# A minibinder for a Burkholderiales host attachment protein

Our target was the host attachment protein from Burkholderiales.

Target sequence: MNTQWIVVANAASARIFRRESAKAPLAPVAAFTREESRLHASALGTDRPGSQAADNSQGLTHFEPRSDLHRKEHQRFAKEIARQLDEGLKAGAFGTLTVFASDPFMGELKAELSEAVSQRLKAAHNTDLTHVGIAELERRICDAQSAAL

Starting binder sequence: SAAEEAAKAPPNEMVLGPAERLPDGNVQATLYVRHEPMRIRADPRLSMREFYRVIAFEFVELAGVELSPEEIEELVDEFMEHPTVRLKIRRGRQ

Folding the sequences together gives this model.
């Protein structure tokens, strides 16, 4: 079985697709999201930054960066995706894995992959394709695989 | 069940099963696409209505259709009211 799983992810959402061969259409396997607003914003066009600091231009309080909280949330999200990949591999659902993920999140996801899943990782592309429709996604995946010729 | 309904549905229809909260707090539902299950999972902080809206957007993307915001909310209403929903795609036949 040459079934391939393809992960398309960033720190807020991910999709897993499968296909039977390099030219077969993608079939959906799973989708994950951390926040409704990330998926909803593409359809309704509203995205508000979460900063609500008082607009006091003289005595602005320095807000601590939320990077450590976000890192733990990103790690938890990566761990959930990795668990799904590990379950799929143990069930014999795929033979190879390709990942498209935003650059910061790619490292976090790779760190959570089991040894067995990591050995199936055929390609990793630091590209955020989470907002790309399925027809264009199929083209982007085909182009990425053709680059090895 | 949703799986049984999916097996009976034509391949151009999707079937949504009920949303459930998993032991880890995540919300999950299964959307059957061409008779195959697709898991949709979301962060525990989403309300059920927000989760069903995520599912509505997945349907729109997979079906290649466009729904107005009002049509999205009507679809979400249907999801919240029924444990299993068949999602039919019009093919433009008159």
């Amino acid at each position: 079985m040459n079934t391939q799983w393809i992960v398309v992810a960033n720190a807020a959402s991910a999709r897993i697709f499968r296909r039977e061969s390099a030219k077969a259409p993608l079939a959906p396997v799973a989708a994950f999201t951390r926040e409704e607003s990330r998926l909803h914003a593409s359809a309704l066009g509203t995205d508000r930054p979460g900063s609500q600091a008082a607009d006091n231009s003289q005595g602005l309080t320095h807000f601590e960066p939320r990077s450590d909280l976000h890192r733990k949330e990103h790690q938890r999200f990566a761990k959930e995706i990795a668990r799904q990949l590990d379950e799929g591999l143990k069930a014999g659902a795929f033979g190879t894995l390709t990942v498209f993920a935003s650059d910061p999140f790619m490292g976090e996801l790779k760190a959570e992959l089991s040894e067995a899943v990591s050995q199936r990782l055929k390609a990793a592309h630091n590209t955020d394709l989470t907002h790309v429709g399925i027809a264009e996604l199929e083209r982007r995946i085909c182009d990425a695989q053709s680059a090895a010729l | 069940s949703a799986a049984e309904e999916a097996a009976k549905a034509p391949p151009n229809e999707m079937v949504l099963g009920p949303a459930e909260r998993l032991p880890d707090g995540n919300v999950q539902a299964t959307l059957y696409v061409r008779h195959e299950p697709m898991r949709i999972r979301a962060d525990p902080r989403l309300s059920m209505r927000e989760f069903y809206r995520v599912i509505a957007f997945e349907f729109v993307e997979l079906a290649g259709v466009e729904l107005s915001p009002e049509e999205i909310e009507e679809l979400v209403d249907e999801f919240m009211e029924h444990p299993t929903v068949r999602l039919k795609i019009r093919r433009g036949r008159q």

All the structures and effects here came from computation, and none was measured by experiment.

## The fourth strand

We begin with I40F, with the starting binder as the reference. Ile40, in the binder's fourth strand, only grazed target Ala31. The predicted effect on binding was a large reduction, and the mutant could not be placed reliably on the target. The binder residues on either side made backbone hydrogen bonds to a target strand, so a bulky ring may have disturbed that pairing.

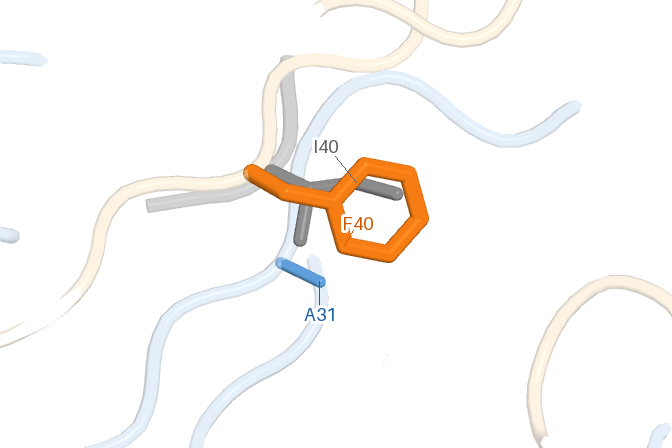
I40F laid onto the reference pose near target Ala31, with the old side chain gray, the new one orange and the target residue blue. Dashes in these pictures mark polar contacts in a single prediction; some don't hold up in repeat predictions, and the text doesn't count them.

Next door came R39L. Binder Arg39 paired its backbone with target Val29 and Ala31, hydrogen-bonded to Gln84 and formed a salt bridge with Glu87. In predicted binding, this mutant was greatly improved, and it became the reference. Leucine kept the backbone bonds and traded the other polar contacts for packing against target Ala30, while binder Phe57 picked up target Leu39. A nonpolar fit beside the paired strands was probably worth more than charged contacts that compete with water.

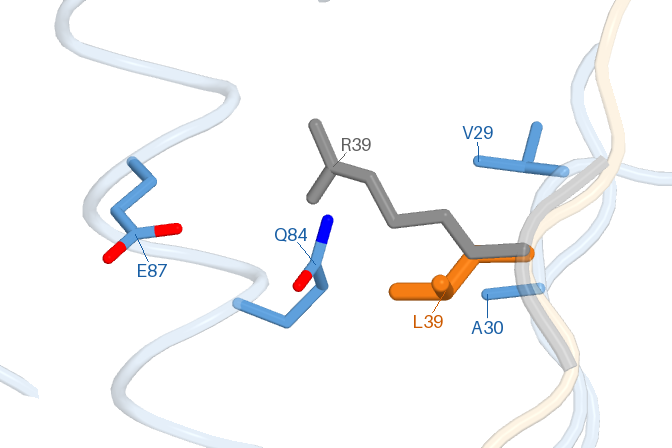
R39L with target Val29, Ala30, Gln84 and Glu87.

Further along the strand, A42I replaced a binder alanine that just brushed target Thr33. The mutation was predicted to strongly disfavor complex formation, and no trustworthy binding mode emerged. Isoleucine branches close to the backbone, and there may have been no room for it.

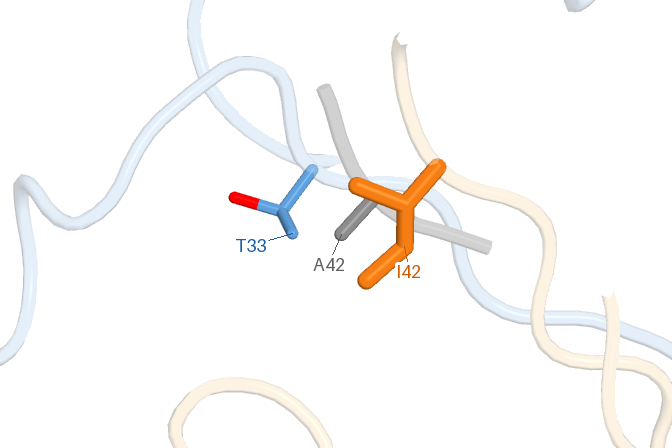
A42I beside target Thr33.

Then L39K changed the binder leucine that now lay against target Ala30. In the model, it was a major setback for binding. Lysine preserved the backbone bonds but lost the Ala30 contact, without recovering arginine's salt bridge. That again suggested that nonpolar packing was what counted here, and Leu39 stayed.

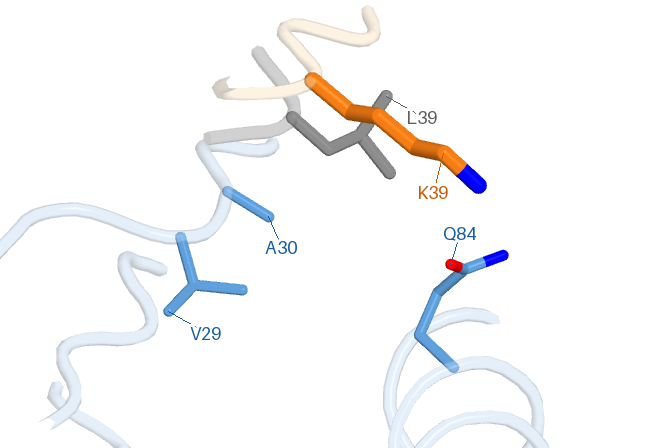
L39K with target Val29, Ala30 and Gln84.

## The second helix and the loop leading to it

Let us move to the binder's second helix, where L62Y replaced a leucine resting on target Pro28. The bottom line was much poorer predicted binding. Tyrosine still met Pro28 and also reached target Ile134, but binder Met38 lost its contact with target Val29. Perhaps the larger ring gained its new partner by nudging the strand out of position.

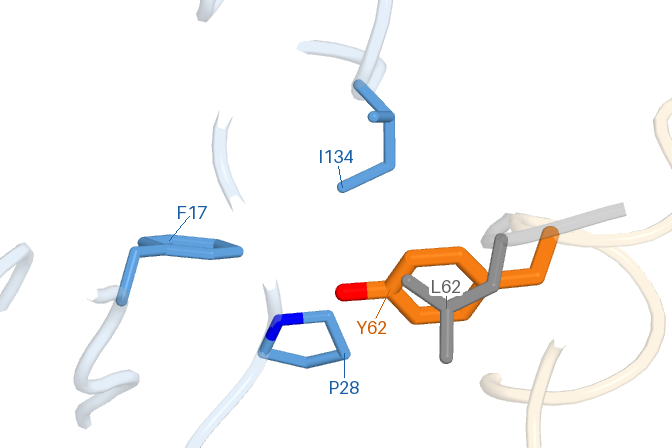
L62Y among target Phe17, Pro28 and Ile134.

One helical turn back was E58Y. Binder Glu58 made only glancing contact with target Arg15 and Ala31 in the reference. For this mutant, computed binding was higher, and the mutation was carried forward. Tyrosine settled against both residues, and binder Glu61 gained packing with target Ile134, although binder Phe57 let go of target Leu39. An aromatic ring can lie along an arginine and cover a methyl group, so it plausibly filled space that glutamate had left open.

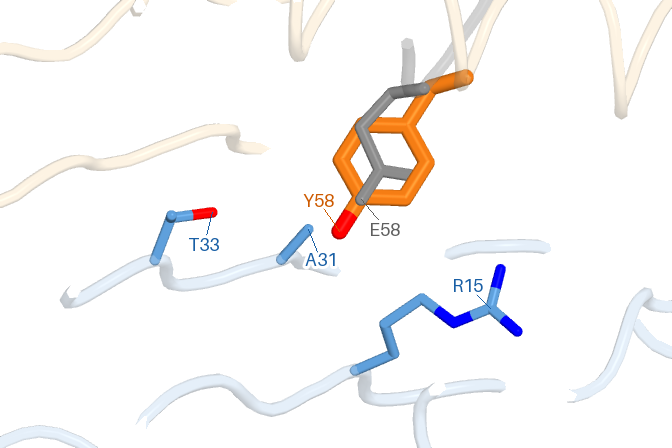
E58Y with target Arg15, Ala31 and Thr33.

In the loop between strand and helix, R45K altered a binder arginine that formed a salt bridge with target Glu73 and sat near the like charge of target Arg34. Judged against the reference, the predicted effect was neutral, so arginine stayed. Lysine lost the bridge and remained near Arg34, while binder Glu36 gained contact with target Arg18. The Glu73 bridge apparently contributed little.

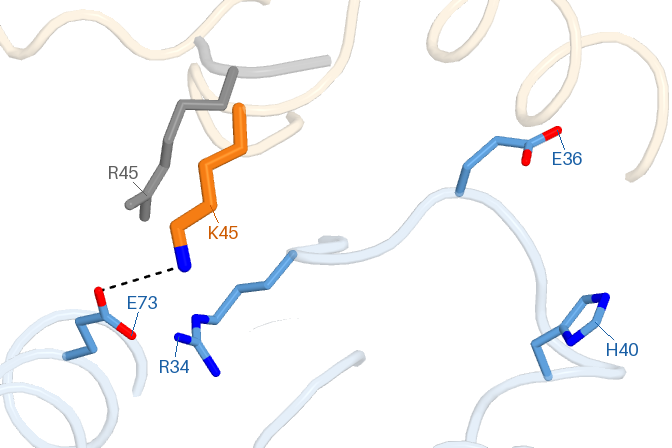
R45K with target Arg34, Glu36, His40 and Glu73.

The next mutant combined L39T and L62V, changing the binder leucines that touched target Ala30 and Pro28, respectively. Its modelled binding was severely impaired, with no dependable placement on the target. Both replacements were shorter and may have fallen short of their partners, but we cannot divide the blame between them.

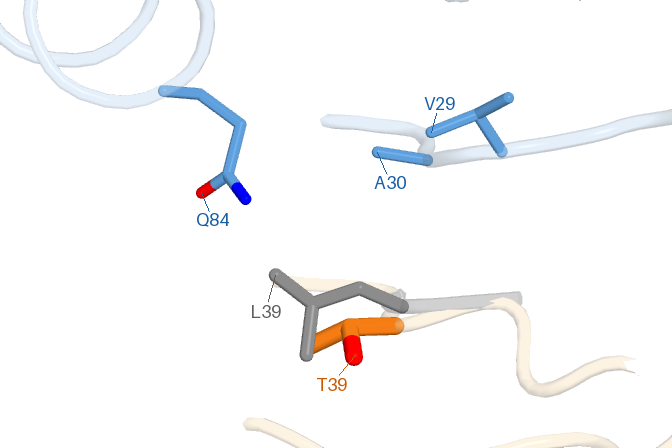
L39T laid onto the reference pose, with target Val29, Ala30 and Gln84.

## The ends of the strand and the rim

Near the start of the binder's fourth strand, P37A removed a proline that skimmed target Pro28 and Val29. It was predicted to disfavor complex formation heavily. Alanine skimmed the same residues, so the contacts did not explain the loss. One possibility is that proline's restricted backbone helped hold the strand in shape.

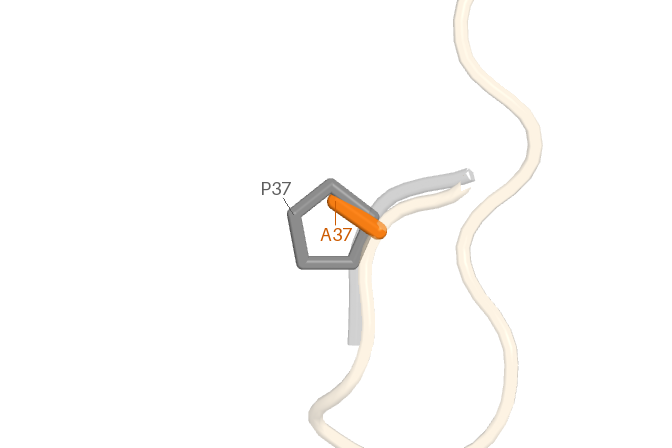
P37A, with the reference binder laid onto the mutant's pose and no target residue near enough to draw.

Two binder loop mutations then came together, L46F and I89P. Leu46 leaned on target Glu35, while Ile89 had no consistent target partner. Introduced together, they were a predicted improvement for binding, and both entered the reference. Phe46 spread across target Thr33, Arg34 and Glu35, and Pro89 still had no regular partner. Elsewhere, binder Glu36 gained packing with target Arg18, and target Glu80 lost both a hydrogen bond from binder Asn26 and the nearby like charge of binder Asp24. The ring's wider coverage is a tempting explanation, but neither mutation was tested alone.

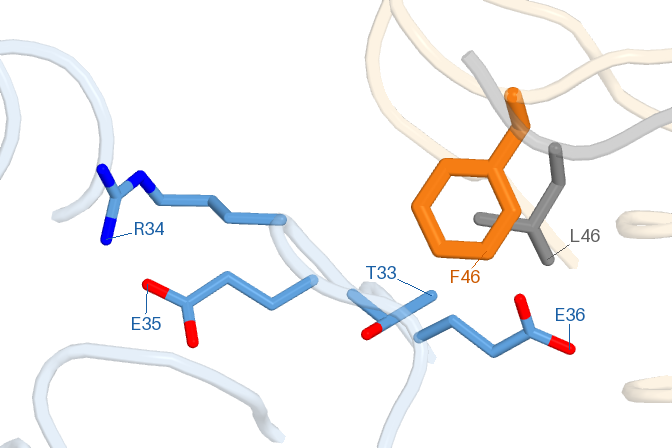
L46F with target Thr33, Arg34, Glu35 and Glu36.

Back on the second helix, F57Y added a hydroxyl to binder Phe57, which by then had no persistent target contact. The upshot was that predicted binding was essentially unaffected, and the reference stood. Tyrosine reached target Ala43, while the salt bridge from binder Glu36 to target Arg18 disappeared. Those changes may have offset each other, or both may have been minor.

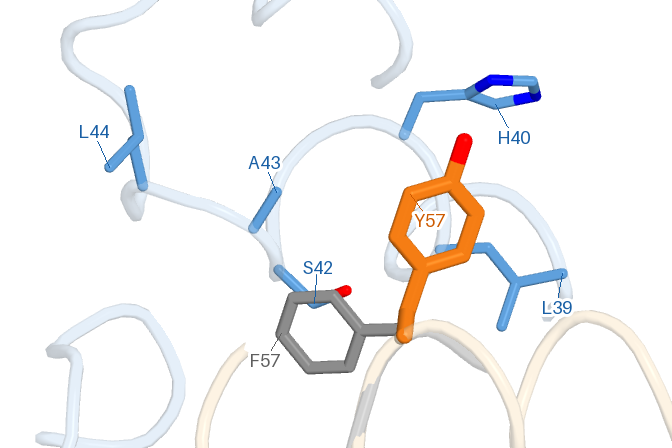
F57Y with target Leu39, His40, Ser42, Ala43 and Leu44.

On the strand, M38R replaced a binder methionine that stretched over target Pro28, Val29 and Ala30. Expected binding was far lower, and the model found no convincing arrangement of the complex. That patch was nonpolar, so it presumably suited a flexible, oily side chain and offered nothing to repay the burial of a charge.

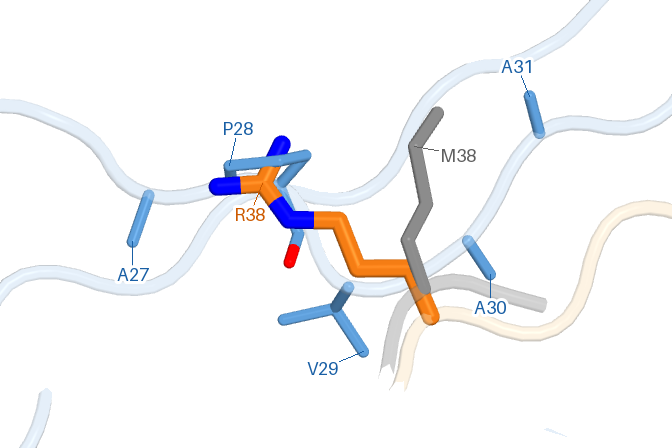
M38R laid onto the reference pose, with target Ala27, Pro28, Val29, Ala30 and Ala31.

S68N changed a binder loop serine that had no lasting contact with the target. Its computed effect on binding was neutral, and it was not kept. Asparagine found no partner either, as we might expect of a polar swap away from the interface.

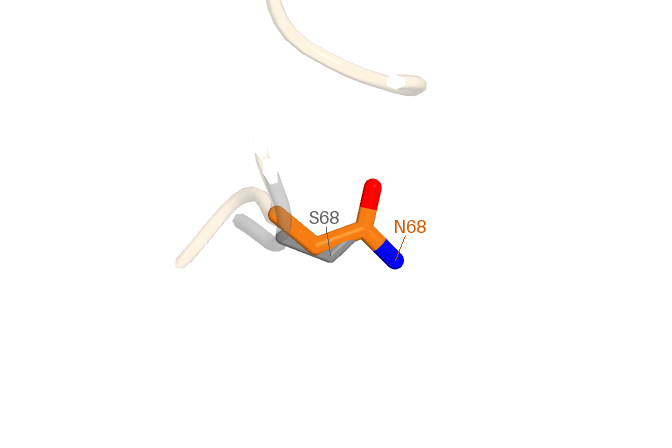
S68N, with no target residue close enough to draw.

## Across the strand and helix faces

Now consider N26D together with L62K. Binder Asn26, in the third strand, lightly touched target Glu80, and binder Leu62 sat against target Pro28. Predicted binding was badly impaired, and the mutant's position on the target was uncertain. Aspartate could have been repelled by Glu80, and lysine put a charge into a nonpolar contact. Either or both could have been responsible.

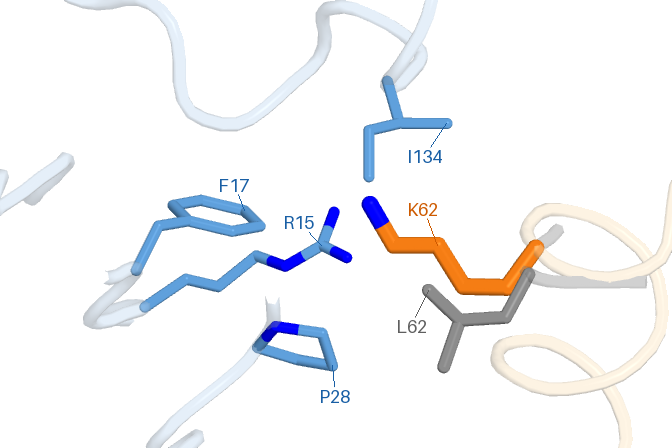
L62K laid onto the reference pose, with target Arg15, Phe17, Pro28 and Ile134.

Another pair was L39E and D43E. Binder Leu39 covered target Ala30, while binder Asp43, just past the strand, made a backbone hydrogen bond with target Thr33 and lay against Arg34. The pair was predicted to work strongly against complex formation, and it yielded no reliable structure of the complex. A charge at position 39 had fared poorly before, but the longer side chain at 43 may also have contributed.

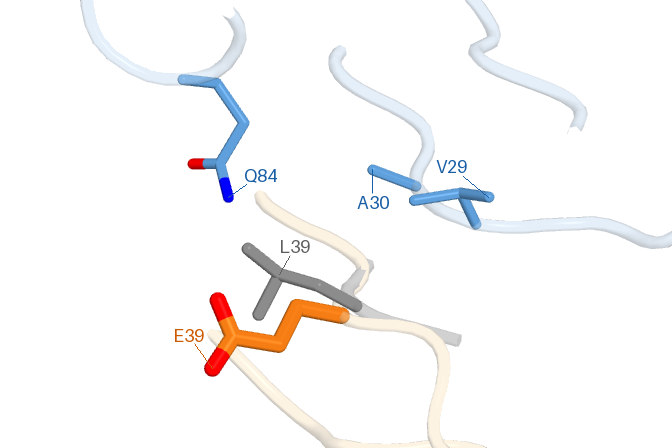
L39E laid onto the reference pose, with target Val29, Ala30 and Gln84.

In the second helix, R53Y replaced a binder arginine that had no stable target contact in the reference. This was a neutral change for modelled binding, and arginine stayed. Tyrosine did not engage the target either, which suggested that an aromatic ring offered little without a surface to cover.

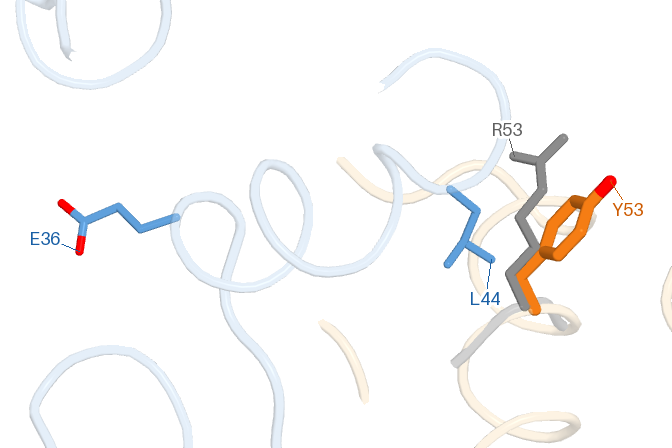
R53Y with target Glu36 and Leu44.

L39R with Y58E restored two starting residues, in place of the binder leucine on target Ala30 and the binder tyrosine on target Arg15 and Ala31. The verdict was much poorer predicted binding. Arg39 regained target Gln84 and Glu87 but left Ala30, and Glu58 hardly reached the tyrosine's partners. Binder Glu36 and Glu61 lost their salt bridges to target Arg18 and Arg15, Glu61 lost its packing with target Ile134, and binder Asp24 again approached target Glu80. This agreed with the earlier single mutations, where close packing seemed to outweigh charge at both positions.

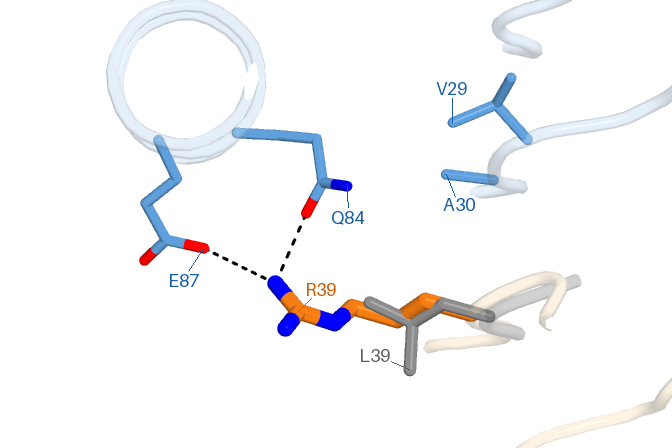
L39R with target Val29, Ala30, Gln84 and Glu87.

E50F changed a glutamate early in the binder's second helix, which had no regular target partner in the reference. Predicted binding was far lower, and the mutant could not be positioned with any certainty. The contacts offered no explanation, although a large nonpolar ring might have rearranged the neighboring binder loop.

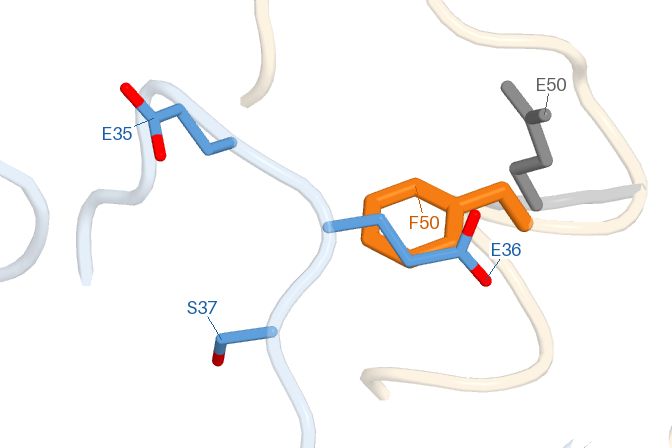
E50F laid onto the reference pose, with target Glu35, Glu36 and Ser37.

## The whole interface

The best design overall carried R39L, L46F, E58Y and I89P. Its predicted binding was far better than that of the starting binder, and its interface was modelled with confidence.

Final binder sequence: SAAEEAAKAPPNEMVLGPAERLPDGNVQATLYVRHEPMLIRADPRFSMREFYRVIAFYFVELAGVELSPEEIEELVDEFMEHPTVRLKPRRGRQ

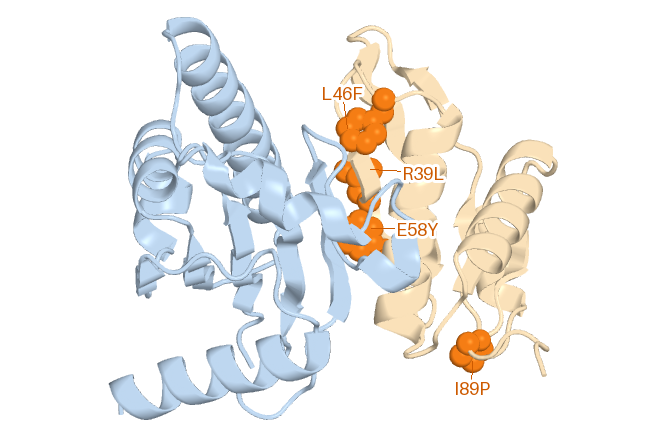
The final complex, with the target pale blue, the binder pale orange and the side chains that differ from the start as orange spheres.

So what did this target want? The predictions favored a binder whose backbone at positions 39, 41 and 43 paired with target Val29, Ala31 and Thr33. Around that pairing they favored well-fitted nonpolar and aromatic side chains: binder Met38 over target Pro28 to Ala30, Leu39 on target Ala30, Tyr58 against target Arg15 and Ala31, and Leu62 on target Pro28. Binder Phe46 covered target Thr33 to Glu35, though its benefit was seen only alongside Pro89. Salt bridges from binder Glu36, Arg41 and Glu61 to target Arg18, Glu80 and Arg15 were present, but those binder residues were never varied.

The predictions argued against charge at binder positions 38 and 39, extra bulk at 40, 42 and 62, phenylalanine at 50 and the loss of Pro37, while the swaps at 45, 53, 57 and 68 made little difference. Above all, they favored keeping the paired strand undisturbed and covering the target surface beside it with side chains that fit.